# Side-chain replacements in a minibinder against an EndoU nuclease domain

The target was an EndoU nuclease domain-containing protein from Lactobacillales bacteria, and the sequence used may represent just one domain.

Target sequence: MENIKVNKAARESSGFKRYVEKEKSILDSWNQNTSKSKMYNMDDIAKLQHTENFTEKSLIHIFEGDINRKGRAGGYHYDMIEGTSGSIIEGTKGPVLNDAGIYEAKVEVNGMPKKANVKKSTFFPDHMSPQEVVDAINEAYETREFDTNSRNKYEGISKNGMKITMYLDSDEKIISAFPNSK

Starting binder, 69 residues: SSLATDYQVQKEKIKNTAAARIKAVEDAGGGKLTPEVKAKIAAIEEETDRKQDALDAKYKRDLEALLNQ

Modelled complex:
Amino acid sequence: MENIKVNKAARESSGFKRYVEKEKSILDSWNQNTSKSKMYNMDDIAKLQHTENFTEKSLIHIFEGDINRKGRAGGYHYDMIEGTSGSIIEGTKGPVLNDAGIYEAKVEVNGMPKKANVKKSTFFPDHMSPQEVVDAINEAYETREFDTNSRNKYEGISKNGMKITMYLDSDEKIISAFPNSK
Amino acid sequence: SSLATDYQVQKEKIKNTAAARIKAVEDAGGGKLTPEVKAKIAAIEEETDRKQDALDAKYKRDLEALLNQ
């Protein structure tokens, strides 16, 4: 009886109402499923600027997904381009837990499911254009710090505070990049 | 703690456990991706996938319960 009274008062507080509104926003976003029109096409990838820090294959890896020489699907970190080899496996989009709009989903490339990291990729927010994604990665590249427990993994932060994981080749060119949901 | 925070903590635990198990399998194989090593990694990844799906389902139920109070 006393716990019920305390819980009711706590539930009516402004702090609790704000908590409920945040959790509702997460659920609504999660249930918003992706019969969305994709805003861009493959020609928009060809028009990307400021790509000198990227290998040619890295843009394909990030925006389209690819199959490596061992036959394994990889990449696909942006879902607003029509006609890519990569796609989100229907029904696998996870919740957006922060205001940035970063999410995880299971991926396939040409019908082959991605196996690394439990079939998942982390996605740049859908509200970003392909050029804004490249610009954010370049900003993170300029702030990159090496992960001493890795061969070639770097962490950086874009100007608006997005944490981005990058893998670089021996010439320090970007071979893969994706946002951190943390 | 909030439902979102509990979900994030459990998700990180699942990811970290899987990463540690995969590293142990790779180290035991001497860095070679033999068919045996690949099969063990695949089994860990499938188990991890099931755990993540169950966590997502639980979080969604907890959200729905919260919002229906």

The site combined a helical face of the target, including Tyr19, Glu23, Leu27 and Trp30, with strand residue Glu104 and loops bearing Pro95, Leu97 and several lysines. The binder met it with two helices.

All structures and binding outcomes here came from a prediction model, and none was measured. Each step altered the best design so far, called the reference, and was compared with it.

## Step 1: Tyr7Phe, Lys60Ile, Glu64Gln, Gln69Asp

In helix 1, Tyr7 rested on target Pro95 and Leu97. In helix 2, Lys60 lay against target Leu27 and Trp30 and hydrogen-bonded to Asn31. Glu64 and terminal Gln69 grazed target Leu27 and Arg11, respectively.

The variant ranked far worse and could not be placed reliably. Isoleucine cannot make Lys60's hydrogen bond, one possible cause among four replacements.

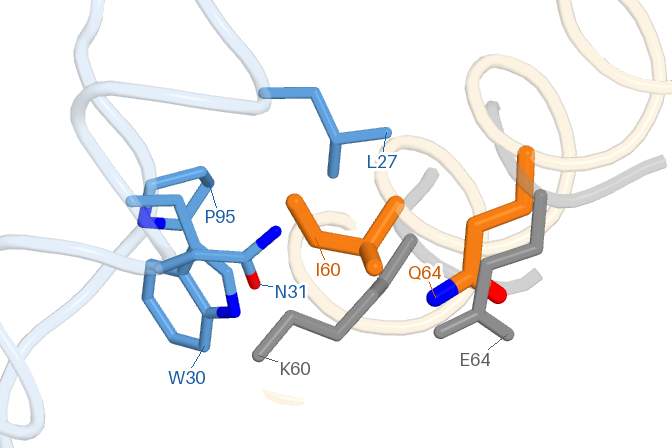
Lys60Ile and Glu64Gln near target Leu27, Trp30 and Asn31, with old side chains gray, new ones orange and target residues blue. The close-ups each come from a single predicted structure, whose polar contacts are dashed; the text counts only contacts that most of the models share.

## Step 2: Ser2Thr, Lys60Ala, Leu63Ile, Leu67Phe

Ser2, near the N-terminus, touched target Tyr19. Lys60, Leu63 and Leu67 formed a stripe along helix 2, covering target Glu23, Lys24, Leu27 and Trp30.

This set also ranked far worse, leaving the binding mode uncertain. Shortening, rebranching and enlarging neighboring side chains may have spoiled the stripe's fit.

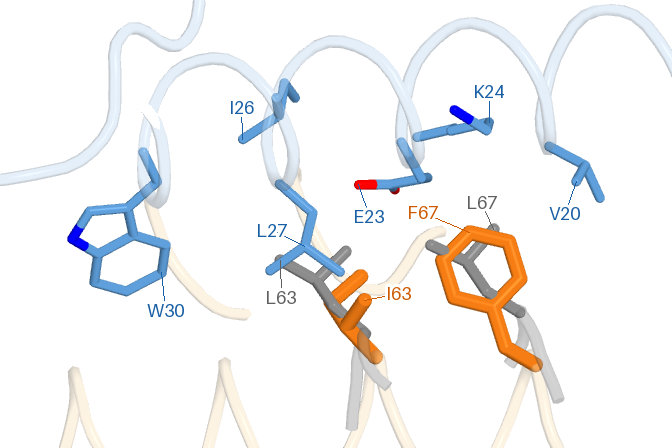
Leu63Ile and Leu67Phe, overlaid on the reference pose, beside target Glu23, Lys24, Leu27 and Trp30.

## Step 3: Lys11Leu, Asp56Gln

Lys11 in helix 1 formed a salt bridge with target Glu104 but sat near the like-charged target Lys120. Asp56 in helix 2 leaned on target Trp30.

The pair ranked better and became the reference. Leu11 only brushed target Leu97 and Glu104, while Gln56 reached both Trp30 and Pro95. A longer, neutral side chain may have suited those rings, and removing Lys11 may have eased repulsion.

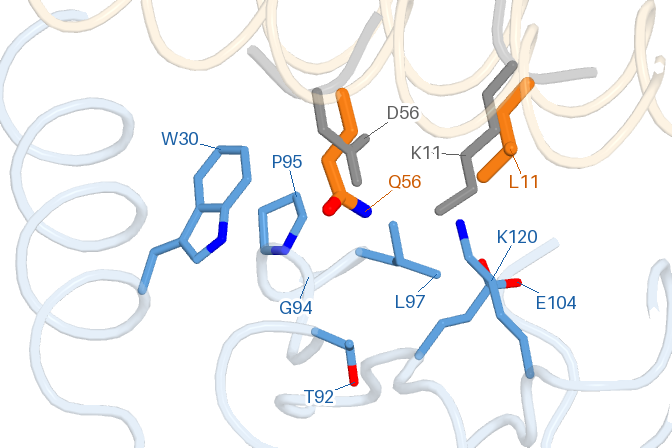
Asp56Gln and Lys11Leu among target Trp30, Pro95, Leu97, Glu104 and Lys120.

## Step 4: Gln8Phe, Leu11Lys

Gln8 in helix 1 hydrogen-bonded to the backbone of target Leu97, and Leu11 had only marginal contacts.

The ranking was about the same, so the reference stayed. Phe8 settled against target Leu97. Lys11 regained its bridge to target Glu104, but binder Lys15 lost its own, suggesting that one bridge had merely replaced another.

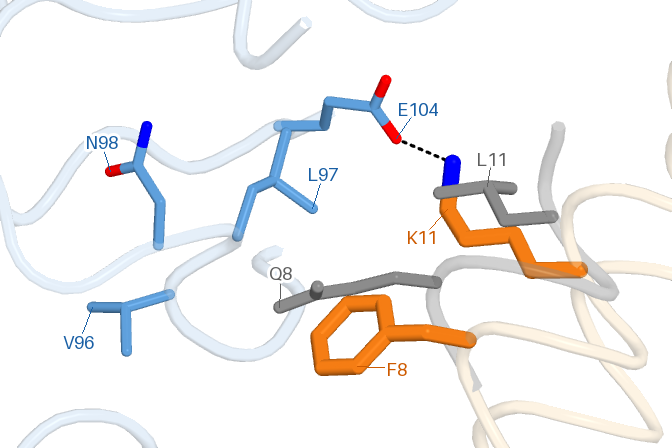
Gln8Phe and Leu11Lys near target Leu97 and Glu104.

## Step 5: Asp49Gly, Gln56Leu

In helix 2, Asp49 paired with target Lys106, and Gln56 lay across target Trp30 and Pro95.

Together these replacements ranked far worse. Leu56 kept both ring contacts, but Gly49 made no lasting contact, and binder Tyr59 lost a hydrogen bond to target Glu23. The missing salt bridge and glycine's tendency to destabilize helices were plausible causes, though Leu56 could have contributed.

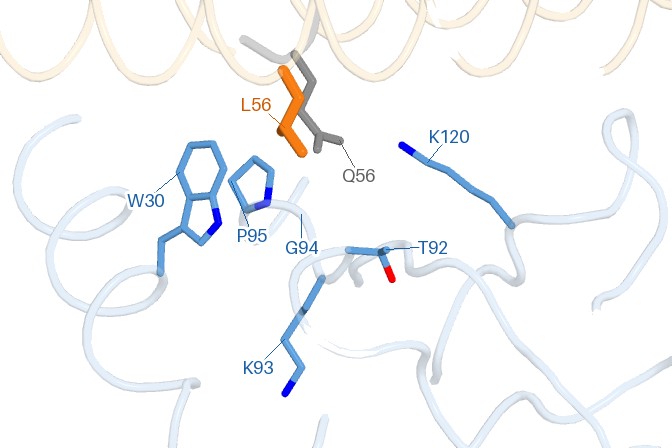
Gln56Leu beside target Trp30 and Pro95.

## Step 6: Leu3Trp, Ala4Gln, Asp49Gly, Asp53Glu

At the start of helix 1, the Leu3 backbone hydrogen-bonded to target Tyr19 and Glu23, and the Ala4 backbone to Glu23. Asp49 and Asp53 both paired with target Lys106.

The design ranked far worse, with no dependable placement. Gly49 was again a suspect, as was added bulk at the helix tip.

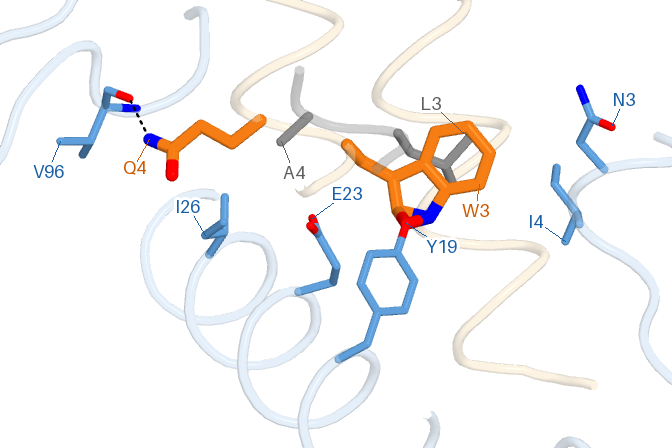
Leu3Trp and Ala4Gln near target Tyr19, Glu23 and Ile26.

## Step 7: Gln8Leu, Gln52Glu, Asp53Asn, Leu66Asp

Gln8 bonded to the target Leu97 backbone. Along helix 2, Gln52 skimmed target Lys120, Asp53 bridged to Lys106, and Leu66 rested on Tyr19 and Glu23.

This combination ranked better, and all four replacements entered the reference. Leu8 nestled against target Leu97, and Glu52 formed a salt bridge with target Lys120 despite nearby Glu104. Asn53 kept only faint contacts. Asp66 hydrogen-bonded to target Tyr19, close to the like-charged Glu23, while the binder's N-terminal contacts loosened. The nonpolar pairing and the new bridge may have outweighed the losses.

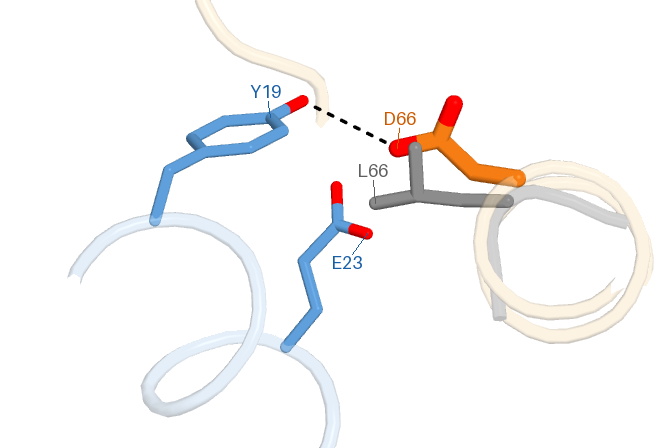
Leu66Asp beside target Tyr19 and Glu23.

## Step 8: Leu3Lys, Glu12Gln, Glu52Met, Asp66Lys

Leu3 now scarcely reached target Tyr19 and Glu23, and Glu12 in helix 1 touched target Lys182. Glu52 bridged to target Lys120, and Asp66 bonded to target Tyr19.

The result ranked far worse, and its position on the target was unresolved. Every replacement made the binder more positive, probably a poor match for a lysine-rich site.

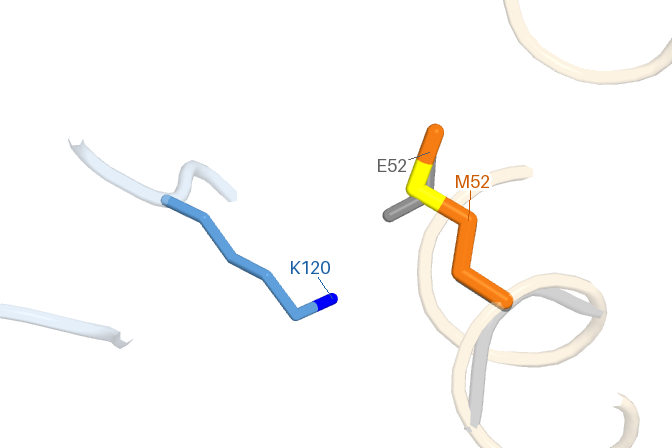
Glu52Met, overlaid on the reference pose, near target Lys120.

## Step 9: Lys15Arg, Glu45Asp, Tyr59Leu, Glu64Gln

Lys15 in helix 1 paired with target Glu104. In helix 2, Glu45 bridged to target Lys115 and touched Val118, Tyr59 covered target Trp30 and Pro95, and Glu64 met target Leu27.

The ranking hardly moved, and the reference was retained. Arg15 kept the bridge, though near target Lys120, and Asp45 switched to target Lys119. Leu59 still contacted target Trp30, and Gln64 target Leu27. Preserving most of these interactions apparently sufficed.

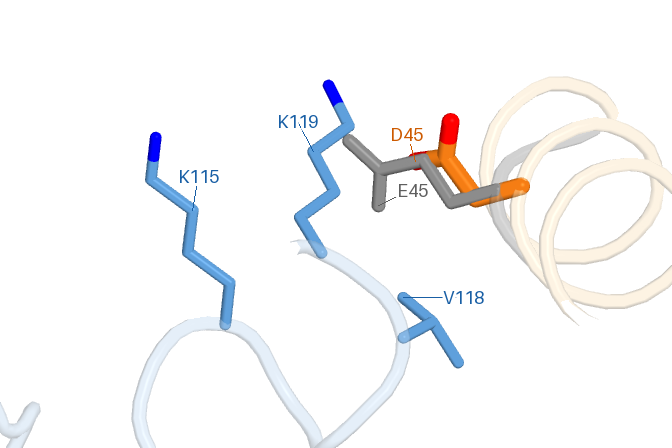
Glu45Asp near target Lys115, Val118 and Lys119.

## Step 10: Glu45Asn, Asp66Leu

Glu45 engaged target Lys115 and Val118, while Asp66 sat against target Tyr19 and Glu23.

This variant ranked level with the reference and was not adopted. Asn45 lost the salt bridge. Leu66 lay on target Tyr19 and Glu23, and the binder's N-terminal contacts returned. Either both positions were tolerant or their effects cancelled.

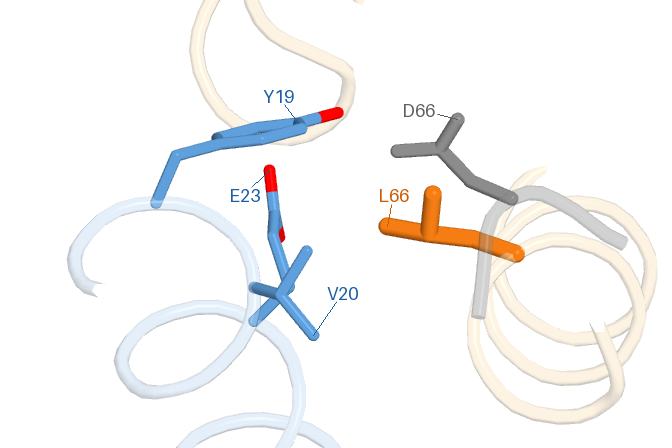
Asp66Leu beside target Tyr19, Val20 and Glu23.

## Step 11: Lys15Phe, Gln56Tyr

Lys15 supplied the bridge to target Glu104, and Gln56 contacted target Trp30 and Pro95.

With both made aromatic, the design ranked far worse and had no trustworthy docked position. Phenylalanine cannot form a salt bridge, and tyrosine may have crowded the target's rings.

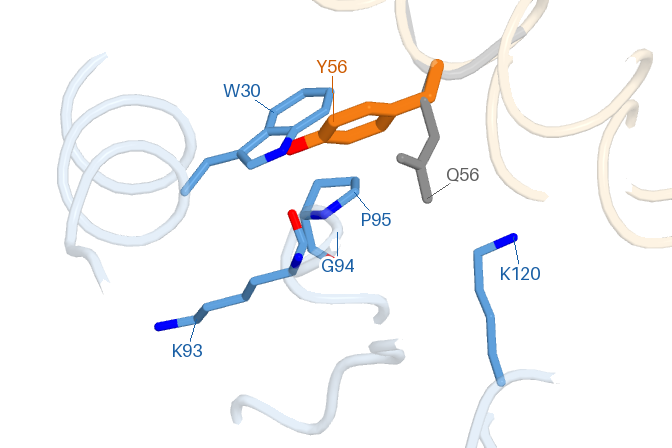
Gln56Tyr, overlaid on the reference pose, near target Trp30 and Pro95.

## Step 12: Ser1Leu, Leu63Ile

Terminal Ser1 had no consistent target contact, whereas Leu63 fitted against target Glu23, Leu27 and Trp30.

The pair ranked far worse, without a clear binding mode. Ile63, also present in step 2, was the likelier cause, although it was never tested alone. Isoleucine branches closer to the backbone, which alters its fit and suits helices less well.

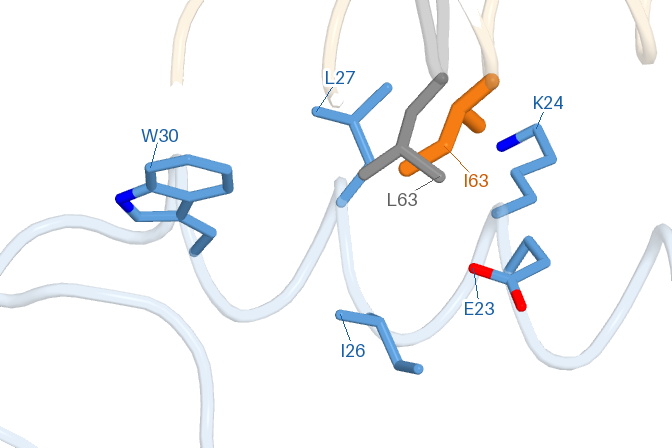
Leu63Ile facing target Glu23, Leu27 and Trp30.

## Step 13: Glu45Lys, Lys60Glu

Glu45 paired with target Lys115, while Lys60 lay along target Trp30 and bonded to Asn31.

Reversing both charges gave a design that ranked far worse and could not be confidently positioned. Lys45 would have faced target lysines, and Glu60 may have lacked the reach and hydrogen-bond donor of lysine.

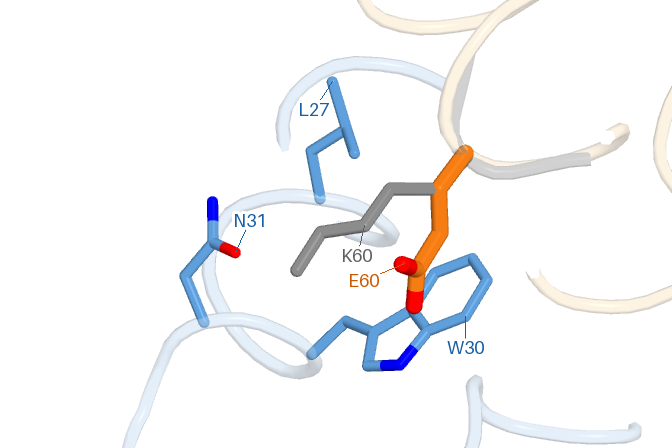
Lys60Glu, overlaid on the reference pose, near target Leu27, Trp30 and Asn31.

## Step 14: Glu46Arg, Leu67Gly

In helix 2, Glu46 just grazed target Val118, and Leu67 covered target Glu23, Lys24 and Leu27.

Again the variant ranked far worse, its placement doubtful. Glycine removed a nonpolar side chain and may have frayed the helix end, while arginine added positive charge near the target's lysines.

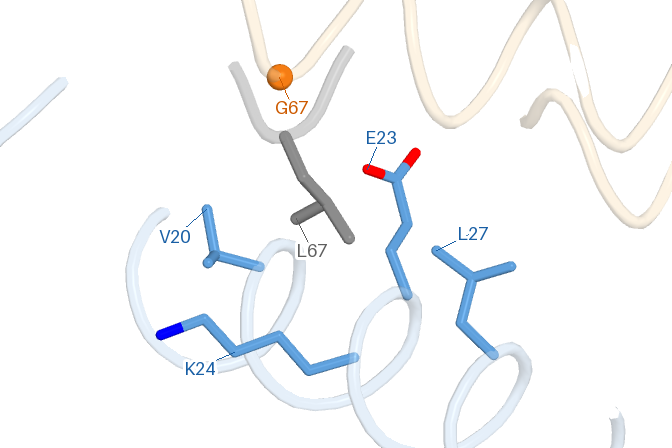
Leu67Gly, overlaid on the reference pose, beside target Glu23, Lys24 and Leu27.

## Step 15: Asp49Ser, Asp66Arg

Asp49 bridged to target Lys106 and Lys120 and touched Val118. Asp66 bonded to target Tyr19 near Glu23.

These replacements ranked worse. Arg66 kept the hydrogen bond and gained a salt bridge with target Glu23, but Ser49 made only a hydrogen bond to target Lys106. Losing the charge at position 49 seemed the likelier explanation.

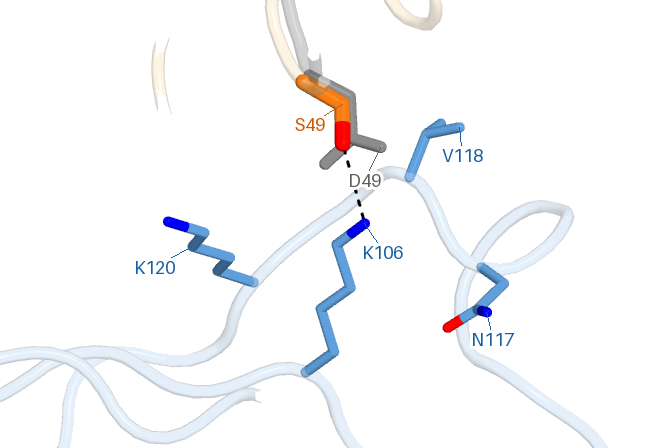
Asp49Ser among target Lys106, Val118 and Lys120.

## The final design

The best design came from step 7 and carried Gln8Leu, Lys11Leu, Gln52Glu, Asp53Asn, Asp56Gln and Leu66Asp. It ranked far better than the starting binder, with a confidently predicted interface.

Final sequence: SSLATDYLVQLEKIKNTAAARIKAVEDAGGGKLTPEVKAKIAAIEEETDRKENALQAKYKRDLEADLNQ

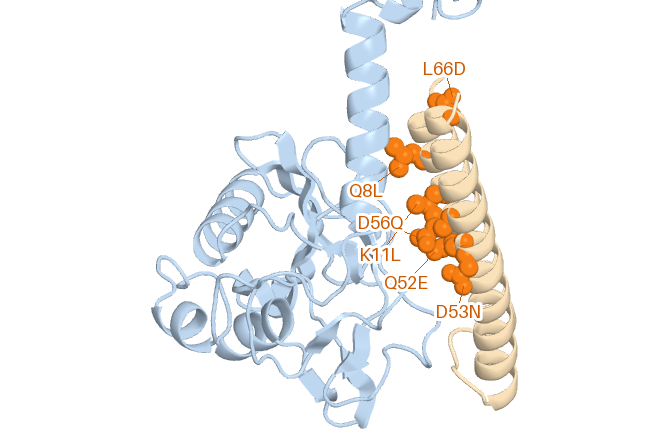
The final complex, with the target pale blue, the binder pale orange and side chains that differ from the start as orange spheres.

## What this target wants from a binder

Because replacements always came in groups, these preferences are inferences. Against the target's helical face around Leu27 and Trp30, the predictions favored Lys60, Leu63 and Leu67. Every variant that altered one of them ranked far worse. Beside target Trp30 and Pro95, they favored glutamine at binder position 56, with tyrosine or leucine at 59.

Toward target Lys106 and Lys120, the predictions favored acidic side chains, particularly Asp49, supported by Glu52. On helix 1, they favored lysine or arginine at 15 for target Glu104, and accepted leucine or phenylalanine at 8 against target Leu97. Positions 11, 45 and 66 allowed some variety.

The changes to avoid, judging by the predicted rankings, were glycine at helical contact positions, isoleucine at 63, paired aromatics at 15 and 56, and extra positive charge facing the target's lysine-rich loops.